The surface this nanobody covered was mostly helical, with a short loop between the helices. It belonged to a DUF3788 domain-containing protein from Flavobacteriales, and it mixed small alanines and larger greasy side chains with threonines and charged residues. Every structure and every effect on binding here came from a prediction model, so these are plausible guesses rather than measurements.

The target sequence: MKSIFTNKLQMPTEAELKSALGGSYDLWETLRQYTLKTGNVATEEWKYSGDKYGWGYRLNDKKRVLLYLLPRDGFFRVAFVFGLKATDAVLATTVSDLIKEELIAAKVYAEGRGIRVEVRDQKKIKDLKCLIDIKIDN

The starting nanobody: QVQLQESGGGLVQAGGSLRLSCAASGTLDNVVSMGWYRQAPGKEREFVATILGSGNTFYADSVKGRFTISRDNAKNTVYLQMNSLKPEDTAVYYCAVWRLLRRLKAYWGQGTQVTVSS

Here is the predicted structure of the unmutated complex.
Amino acid sequence: MKSIFTNKLQMPTEAELKSALGGSYDLWETLRQYTLKTGNVATEEWKYSGDKYGWGYRLNDKKRVLLYLLPRDGFFRVAFVFGLKATDAVLATTVSDLIKEELIAAKVYAEGRGIRVEVRDQKKIKDLKCLIDIKIDN
Amino acid sequence: QVQLQESGGGLVQAGGSLRLSCAASGTLDNVVSMGWYRQAPGKEREFVATILGSGNTFYADSVKGRFTISRDNAKNTVYLQMNSLKPEDTAVYYCAVWRLLRRLKAYWGQGTQVTVSS
Repeated sequence: MKSIFTNKLQMPTEAELKSALGGSYDLWETLRQYTLKTGNVATEEWKYSGDKYGWGYRLNDKKRVLLYLLPRDGFFRVAFVFGLKATDAVLATTVSDLIKEELIAAKVYAEGRGIRVEVRDQKKIKDLKCLIDIKIDN
Repeated sequence: QVQLQESGGGLVQAGGSLRLSCAASGTLDNVVSMGWYRQAPGKEREFVATILGSGNTFYADSVKGRFTISRDNAKNTVYLQMNSLKPEDTAVYYCAVWRLLRRLKAYWGQGTQVTVSS
């Protein structure tokens, strides 16, 4: 499944994002603002990742991407890449077993392990803030 | 500082059992979990099991049903009961304690060797 925004020549606007996410837009802003407040975010950007994935949104510090926000129709996904230390930290927390299972099963690349969490309502926000904290600290 | 002392490792035949212990001492306020990790020669350290302050446990898929993590809060000791051991379980096993102050921080033991012969 890929971004709701697929046209390489049309970088998403805030108005288009709000329309696409609908009721979940406030959740996107909650996580974005939490990351801005908690991390040393140097840049934010829309990035077109080819025809297969479309447009995604990135929050970066000076070293790496902290958080990927991936818009869908009425919801979004949050993605992280965790190295070994961050992975160990996530497994030591109270985040859901489903997140831990995905992380353990993820293929290990040079940059780490990727996980994706769907956000359709408030239920996952606490866990996602925990994951953001771990990313920032590691 | 947290000090961790592992014991119980050794040589065992495939199908056998071992029980690892890890005694924690020092500054133990704000401990949120304790766990076991392992590292085989030439491989990255991998997660084995954790136990949270609540008593909730989580296991790597490769050890589910064979290994049981438990703890004795009065002794600040965590255990790993390892049953139905396989040669693939051969590794140095490390205990870890996780404290949450401003940030989550791990403290590691020195490791204990487990060797499972076929």

Residues are numbered sequentially along each chain, not by an antibody scheme. Substitutions were always in the binder, and each trial was built on and compared with the best design so far.

The first trial, F58→W + W98→Y, changed two aromatics. F58, in CDR2, had rested against the target's L91, D97, K100, E101 and I104, while W98, in CDR3, had covered its D88, A89 and A92. Given this pair, the model expected greatly diminished binding and could not place the binder with confidence. One ring grew and the other shrank, and either could have spoiled the fit.

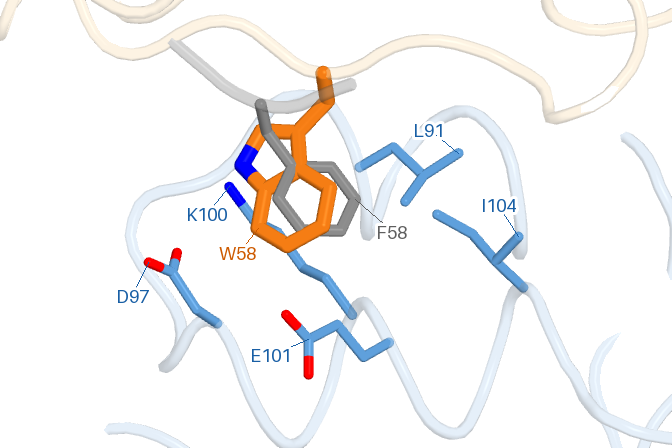
F58→W beside target L91, D97, K100, E101 and I104, with the old side chain gray, the new one orange and the target's residues blue. Only one of the repeated predictions is pictured each time, with dashes for its possible hydrogen bonds; the discussion ignores those that don't recur across predictions.

Next came T50→W + L52→Q, both in CDR2. T50 had only grazed the target's L91, and L52 had leaned on its loop residues T93 and T94. With these substitutions, predicted affinity fell sharply, and no reliable complex emerged. Tryptophan may have been too bulky for a threonine's space, while glutamine gave up a hydrophobic contact surface.

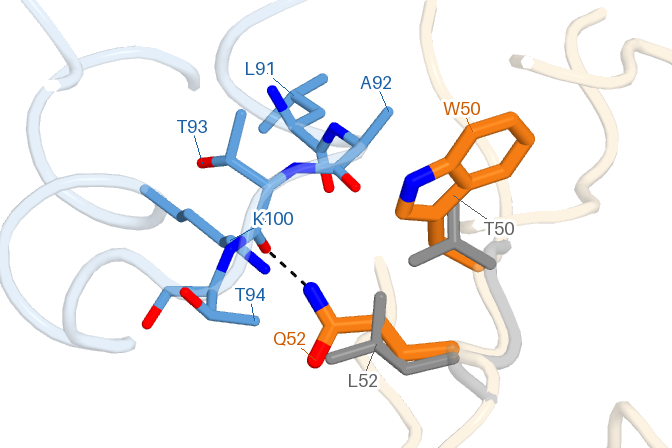
L52→Q + T50→W near target L91, A92, T93 and T94.

The third trial was M34→R + W98→F. M34, in CDR1, had no lasting contact with the target, whereas W98 lay over the target's D88, A89 and A92. Once both were introduced, the nanobody became a much weaker binder in the model, its position uncertain. Alanines leave a shallow surface that suits a broad ring, and phenylalanine perhaps covered too little of it.

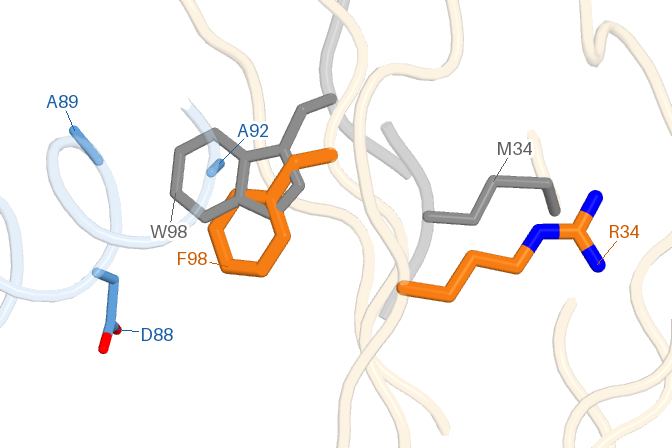
W98→F + M34→R, shown with target D88, A89 and A92.

L52→R + F58→V replaced the leucine on the target's T93 and T94 and the ring spanning its L91 to I104. Modeling suggested that the binder lost much of its affinity, along with any dependable pose. Valine lacks phenylalanine's reach, and arginine brought a charge to an uncharged loop, so both were suspects.

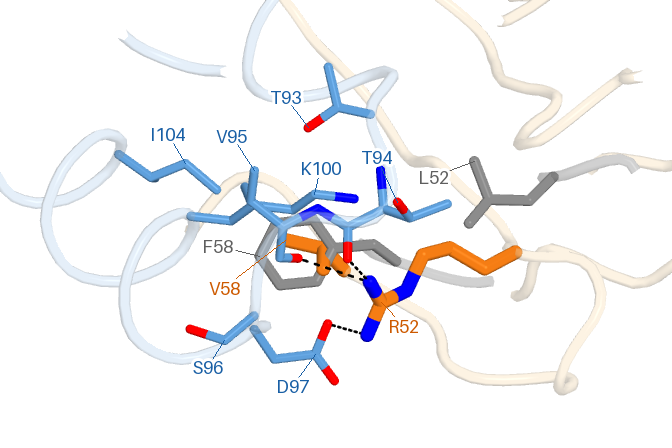
F58→V + L52→R near target T93, T94, D97, K100 and I104.

N30→G + W98→L paired a CDR1 asparagine that made no steady target contact with the tryptophan over the target's alanines. The computed binding call was a large loss, with no trustworthy placement. Leucine kept the greasiness but not the flat face, a plausible cause, although glycine could also have loosened CDR1.

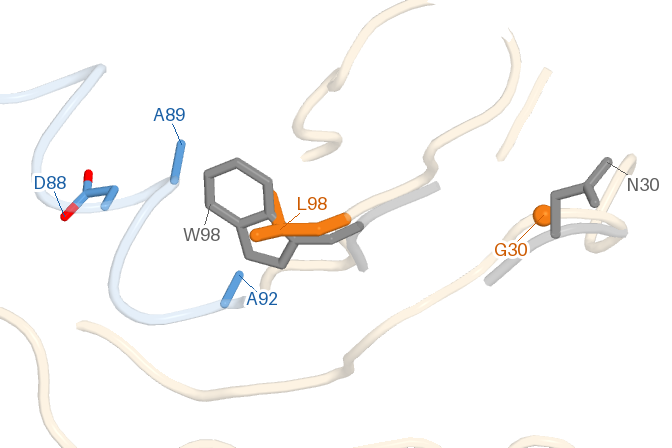
W98→L + N30→G, laid onto the earlier pose, with target D88, A89 and A92.

The sixth trial was S33→A + L104→F. S33, in CDR1, had hydrogen-bonded to the backbone of the target's A92, and the binder's L104, in CDR3, had sat against target A89. Given these changes, the model expected far poorer binding and settled on no clear arrangement. Alanine has no hydroxyl to make that bond, and phenylalanine may have crowded A89.

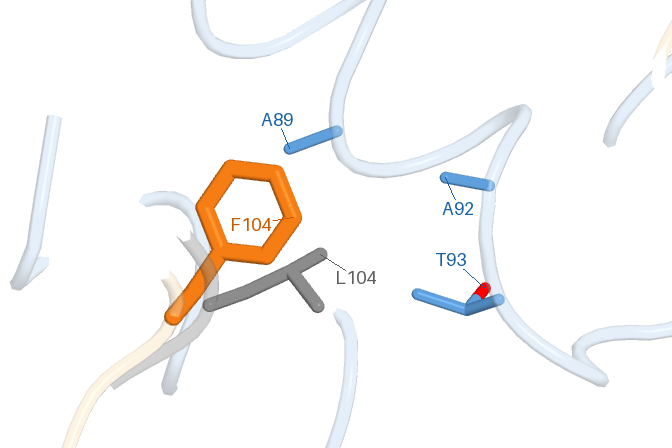
L104→F, laid onto the earlier pose, near target A89, A92 and T93.

F58→Y + L104→R added a hydroxyl to the ring beside the target's L91 and I104, and exchanged the leucine on target A89. With this combination, predicted affinity dropped steeply, and the binder had no convincing position. Both changes put polar groups near hydrophobic surface, where losing their surrounding water could be costly.

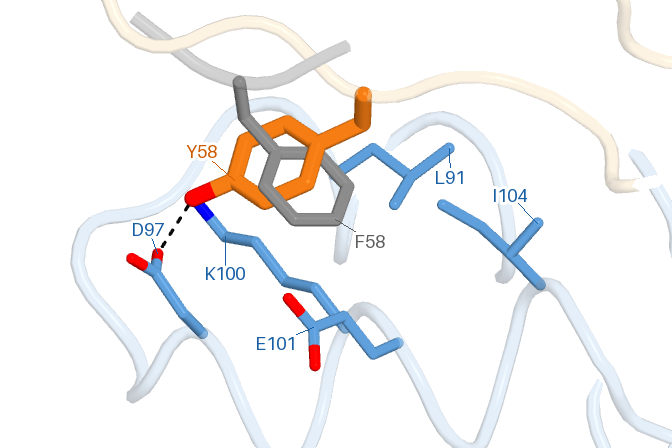
F58→Y with target L91, D97, K100, E101 and I104.

F58→Y + R103→D repeated that ring change with a different partner. R103, in CDR3, had lain against the target's D137 and formed a salt bridge with it. Once the pair was introduced, the design became a far weaker predicted binder with an unresolved pose. Aspartate facing aspartate would turn attraction into repulsion, though the tyrosine might have contributed too.

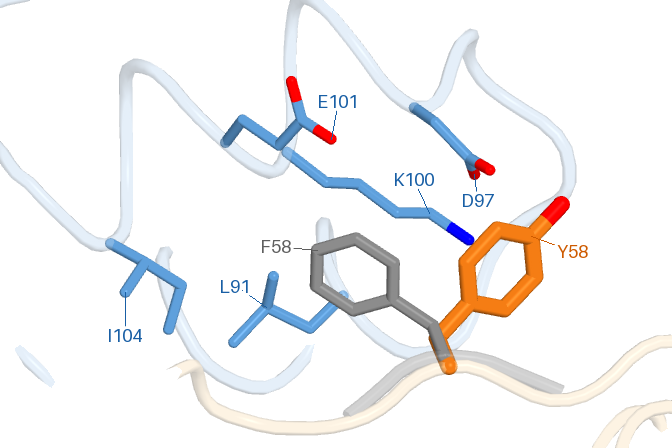
F58→Y, laid onto the earlier pose, among target L91, D97, K100 and I104.

In the ninth trial, V32→A + R103→Y, the CDR1 valine had just brushed the target's A92, and the arginine had paired with its D137. Modeling suggested a large loss of affinity, and no credible complex formed. Tyrosine could not replace the positive charge, while the smaller alanine may have left CDR1 less well supported.

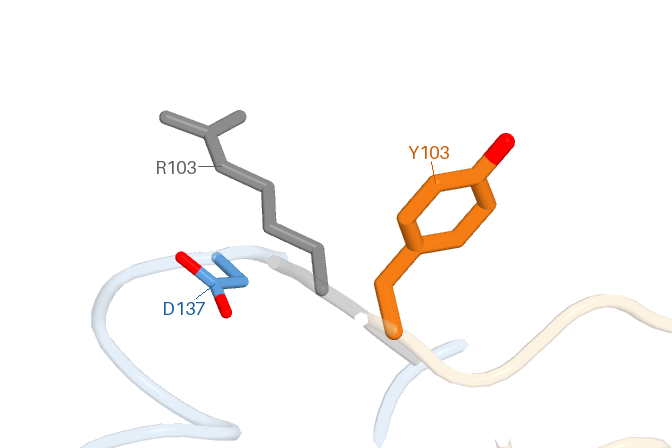
R103→Y beside target D137.

T50→L + R103→N changed the threonine at the edge of the target's L91 and, again, the partner of its D137. The predicted binding call was a heavy loss, with the docking left in doubt. Asparagine is shorter than arginine and neutral, which may have mattered, but leucine's own effect could not be separated out.

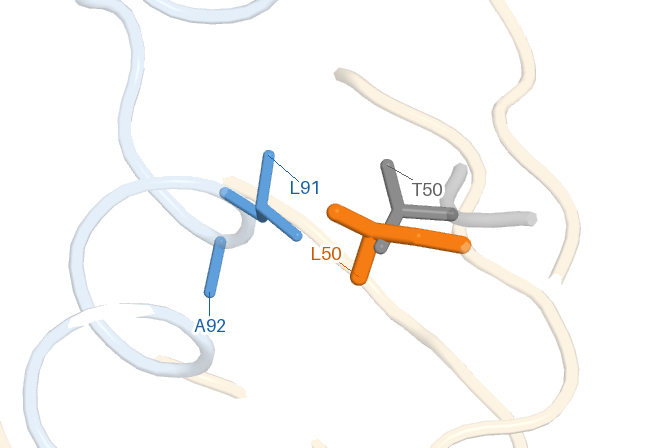
T50→L near target L91 and A92.

V31→I + W98→F combined a CDR1 valine that had no regular target contact with the ring over the target's D88, A89 and A92. Given these substitutions, the model expected much worse binding and offered no firm pose. W98→F had now fared badly with different partners, strengthening the inference that this patch needed the larger ring.

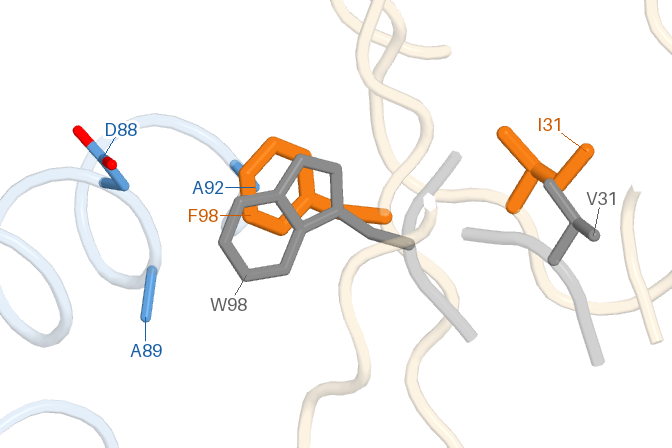
W98→F + V31→I, shown with target D88, A89 and A92.

The twelfth trial, V32→I + M34→R, stayed within CDR1. V32 had skimmed the target's A92, and M34 had made no consistent contact. With this pair, predicted affinity rose, and the variant replaced the starting nanobody as the best design so far. I32 lightly touched both A92 and T93 on the target, while R34 still had no steady partner there. Such faint contacts did little to explain the gain, and neither substitution could claim it alone. R34 was tolerated here, however, which pointed further toward W98→F in the third trial.

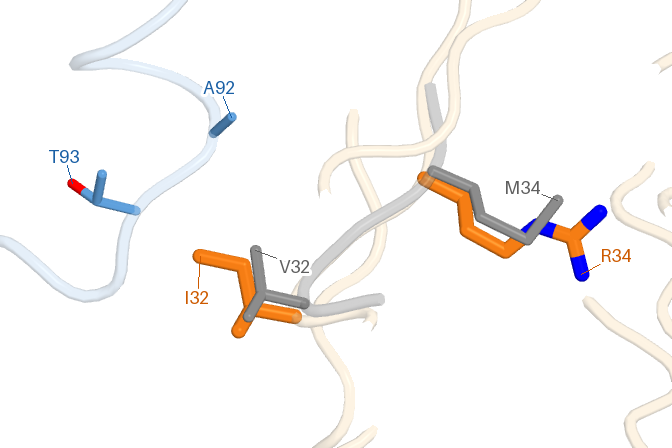
V32→I + M34→R near target A92 and T93.

On that new background, F58→L + L104→V shrank the side chain against the target's L91, K100 and I104 and the one against its A89. Once these were introduced, the nanobody became a much weaker binder in the prediction and could no longer be positioned reliably. Both sites stayed hydrophobic, which suggested that size and shape mattered for at least one.

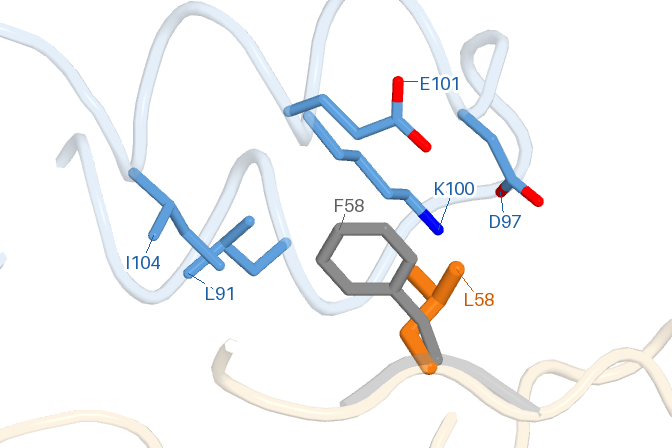
F58→L, laid onto the earlier pose, with target L91, D97, K100 and I104.

S33→W + F58→K replaced the serine bonded to the backbone of target A92 and the ring lying along target K100 and I104. Modeling suggested that the binder lost a great deal of affinity, leaving its placement unclear. Tryptophan probably could not fit the serine's space. Lysine might have reached the target's acidic D97 or E101, but it also approached the like charge of K100 and offered no ring.

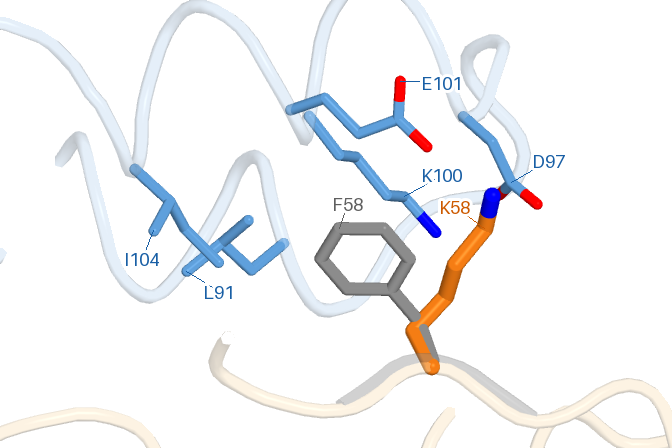
F58→K, laid onto the earlier pose, beside target D97, K100, E101 and I104.

S33→A + R103→T altered the binder's polar links to the target's A92 backbone and D137. The computed binding call was a large loss, without a believable complex. Removing a hydroxyl and a positive charge together may have taken away interactions that held the binder in register.

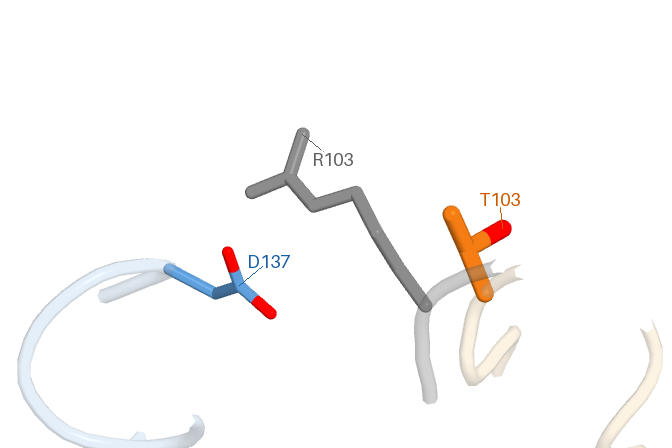
R103→T, laid onto the earlier pose, near target D137.

The sixteenth trial was T50→I + L52→M. In the best design so far, T50 had lightly touched the target's L91 and A92, and L52 had rested on its T94. Given this pair, the model expected improved binding, and both substitutions were carried forward. I50 sat against target A92, M52 stretched across A92, T93 and T94, and the binder's S33 now pressed on A92 as well.

Isoleucine keeps threonine's branched shape while trading its hydroxyl for hydrocarbon, and flexible methionine can follow an uneven loop. Together they seemed to enclose A92 more snugly. That apparently outweighed losses elsewhere: the salt bridge from framework R45 to target D88, and the close contacts of F58 with target L91 and R103 with target D137.

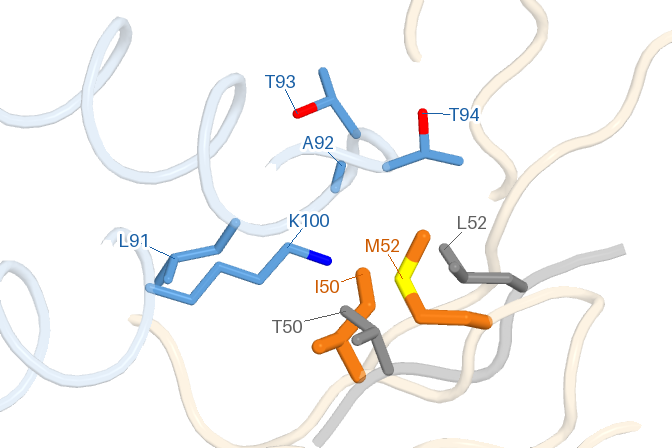
L52→M + T50→I around target L91, A92, T93 and T94.

M52→Q + Y59→I then changed the methionine over the target's A92, T93 and T94 and a CDR2 tyrosine that had grazed its I104. With these substitutions, predicted affinity fell, so neither was kept. Q52 hydrogen-bonded to the backbone of target T93 and stayed against T94 but left A92, and I59 made no steady contact.

The interactions of R45, F58 and R103 lost in the previous trial returned, while S33 eased away from target A92, framework E44 from target L84, and F58 from target D97. Covering A92 seemed worth more than the added polar bonds, though Y59→I may have shared the blame. Since Q52 still allowed a defined complex, T50→W looked the likelier problem in the second trial.

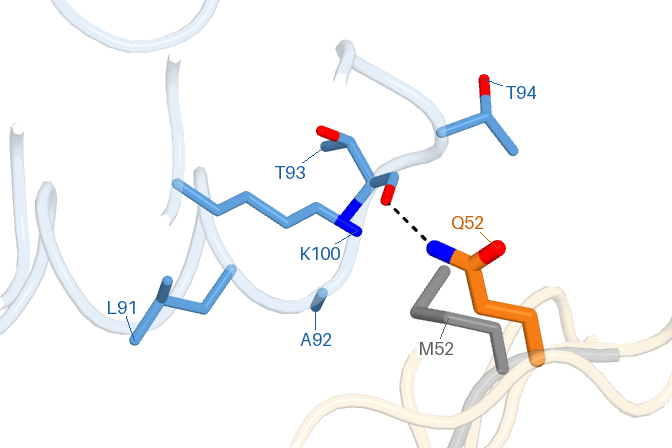
M52→Q near target A92, T93 and T94.

I50→P + R103→T replaced the isoleucine against the target's A92 and an arginine that by now only brushed its D137. Once both were introduced, the design became a far weaker predicted binder with no secure pose, and it was set aside. Proline may have distorted the backbone at the base of CDR2. Yet every variant without R103 had fared badly, so the arginine may have mattered more than its faint contact implied.

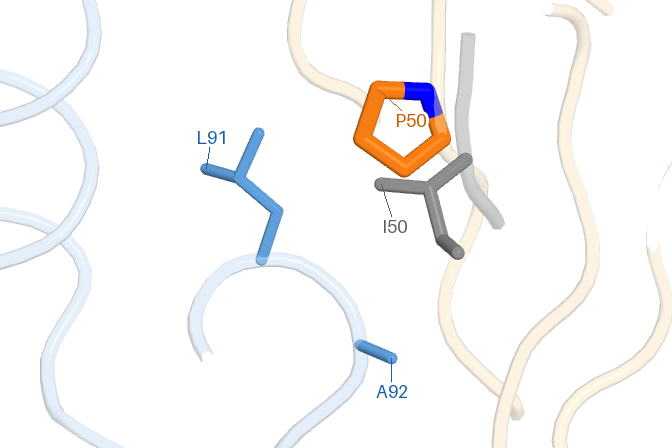
I50→P beside target L91 and A92.

The best design overall came from the sixteenth trial and carried V32→I + M34→R + T50→I + L52→M. It had a confidently modeled interface and was predicted to bind far better than the start.

Its sequence: QVQLQESGGGLVQAGGSLRLSCAASGTLDNVISRGWYRQAPGKEREFVAIIMGSGNTFYADSVKGRFTISRDNAKNTVYLQMNSLKPEDTAVYYCAVWRLLRRLKAYWGQGTQVTVSS

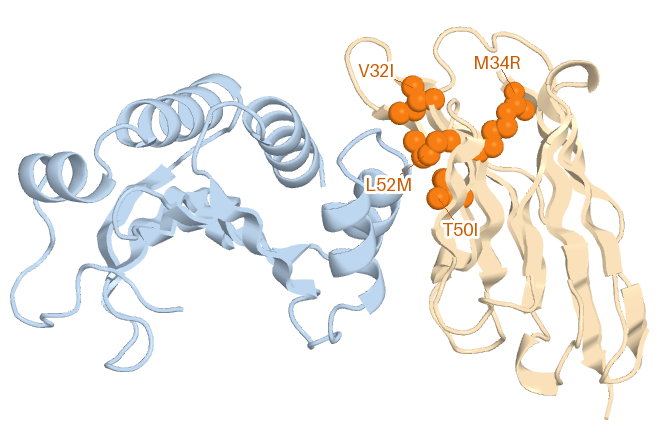
The final complex, with the target pale blue, the binder pale orange and the side chains that differ from the start as orange spheres.

On this target, the predictions favored a close, largely hydrophobic fit around A92. On the binder, that meant a small hydrogen-bonding serine at 33, isoleucine at 50 and flexible methionine at 52, extending over target T93 and T94. The broad ring of W98 covered target D88, A89 and A92, with the binder's L104 also on A89, while F58 lay along target D97, K100 and I104. The framework contributed untested contacts: Y37 on target D88, E44 on L84, and F47 on L91 and I104. I32 and R34 were favored as a pair, for unclear reasons.

Because substitutions always came in pairs, the cautions are inferences. The predictions favored leaving S33, F58, W98, R103 and L104 of the binder alone, since even conservative swaps among them accompanied large losses. They also argued against a bulky ring or proline at 50, and against giving up the cover over target A92 for a polar side chain at 52.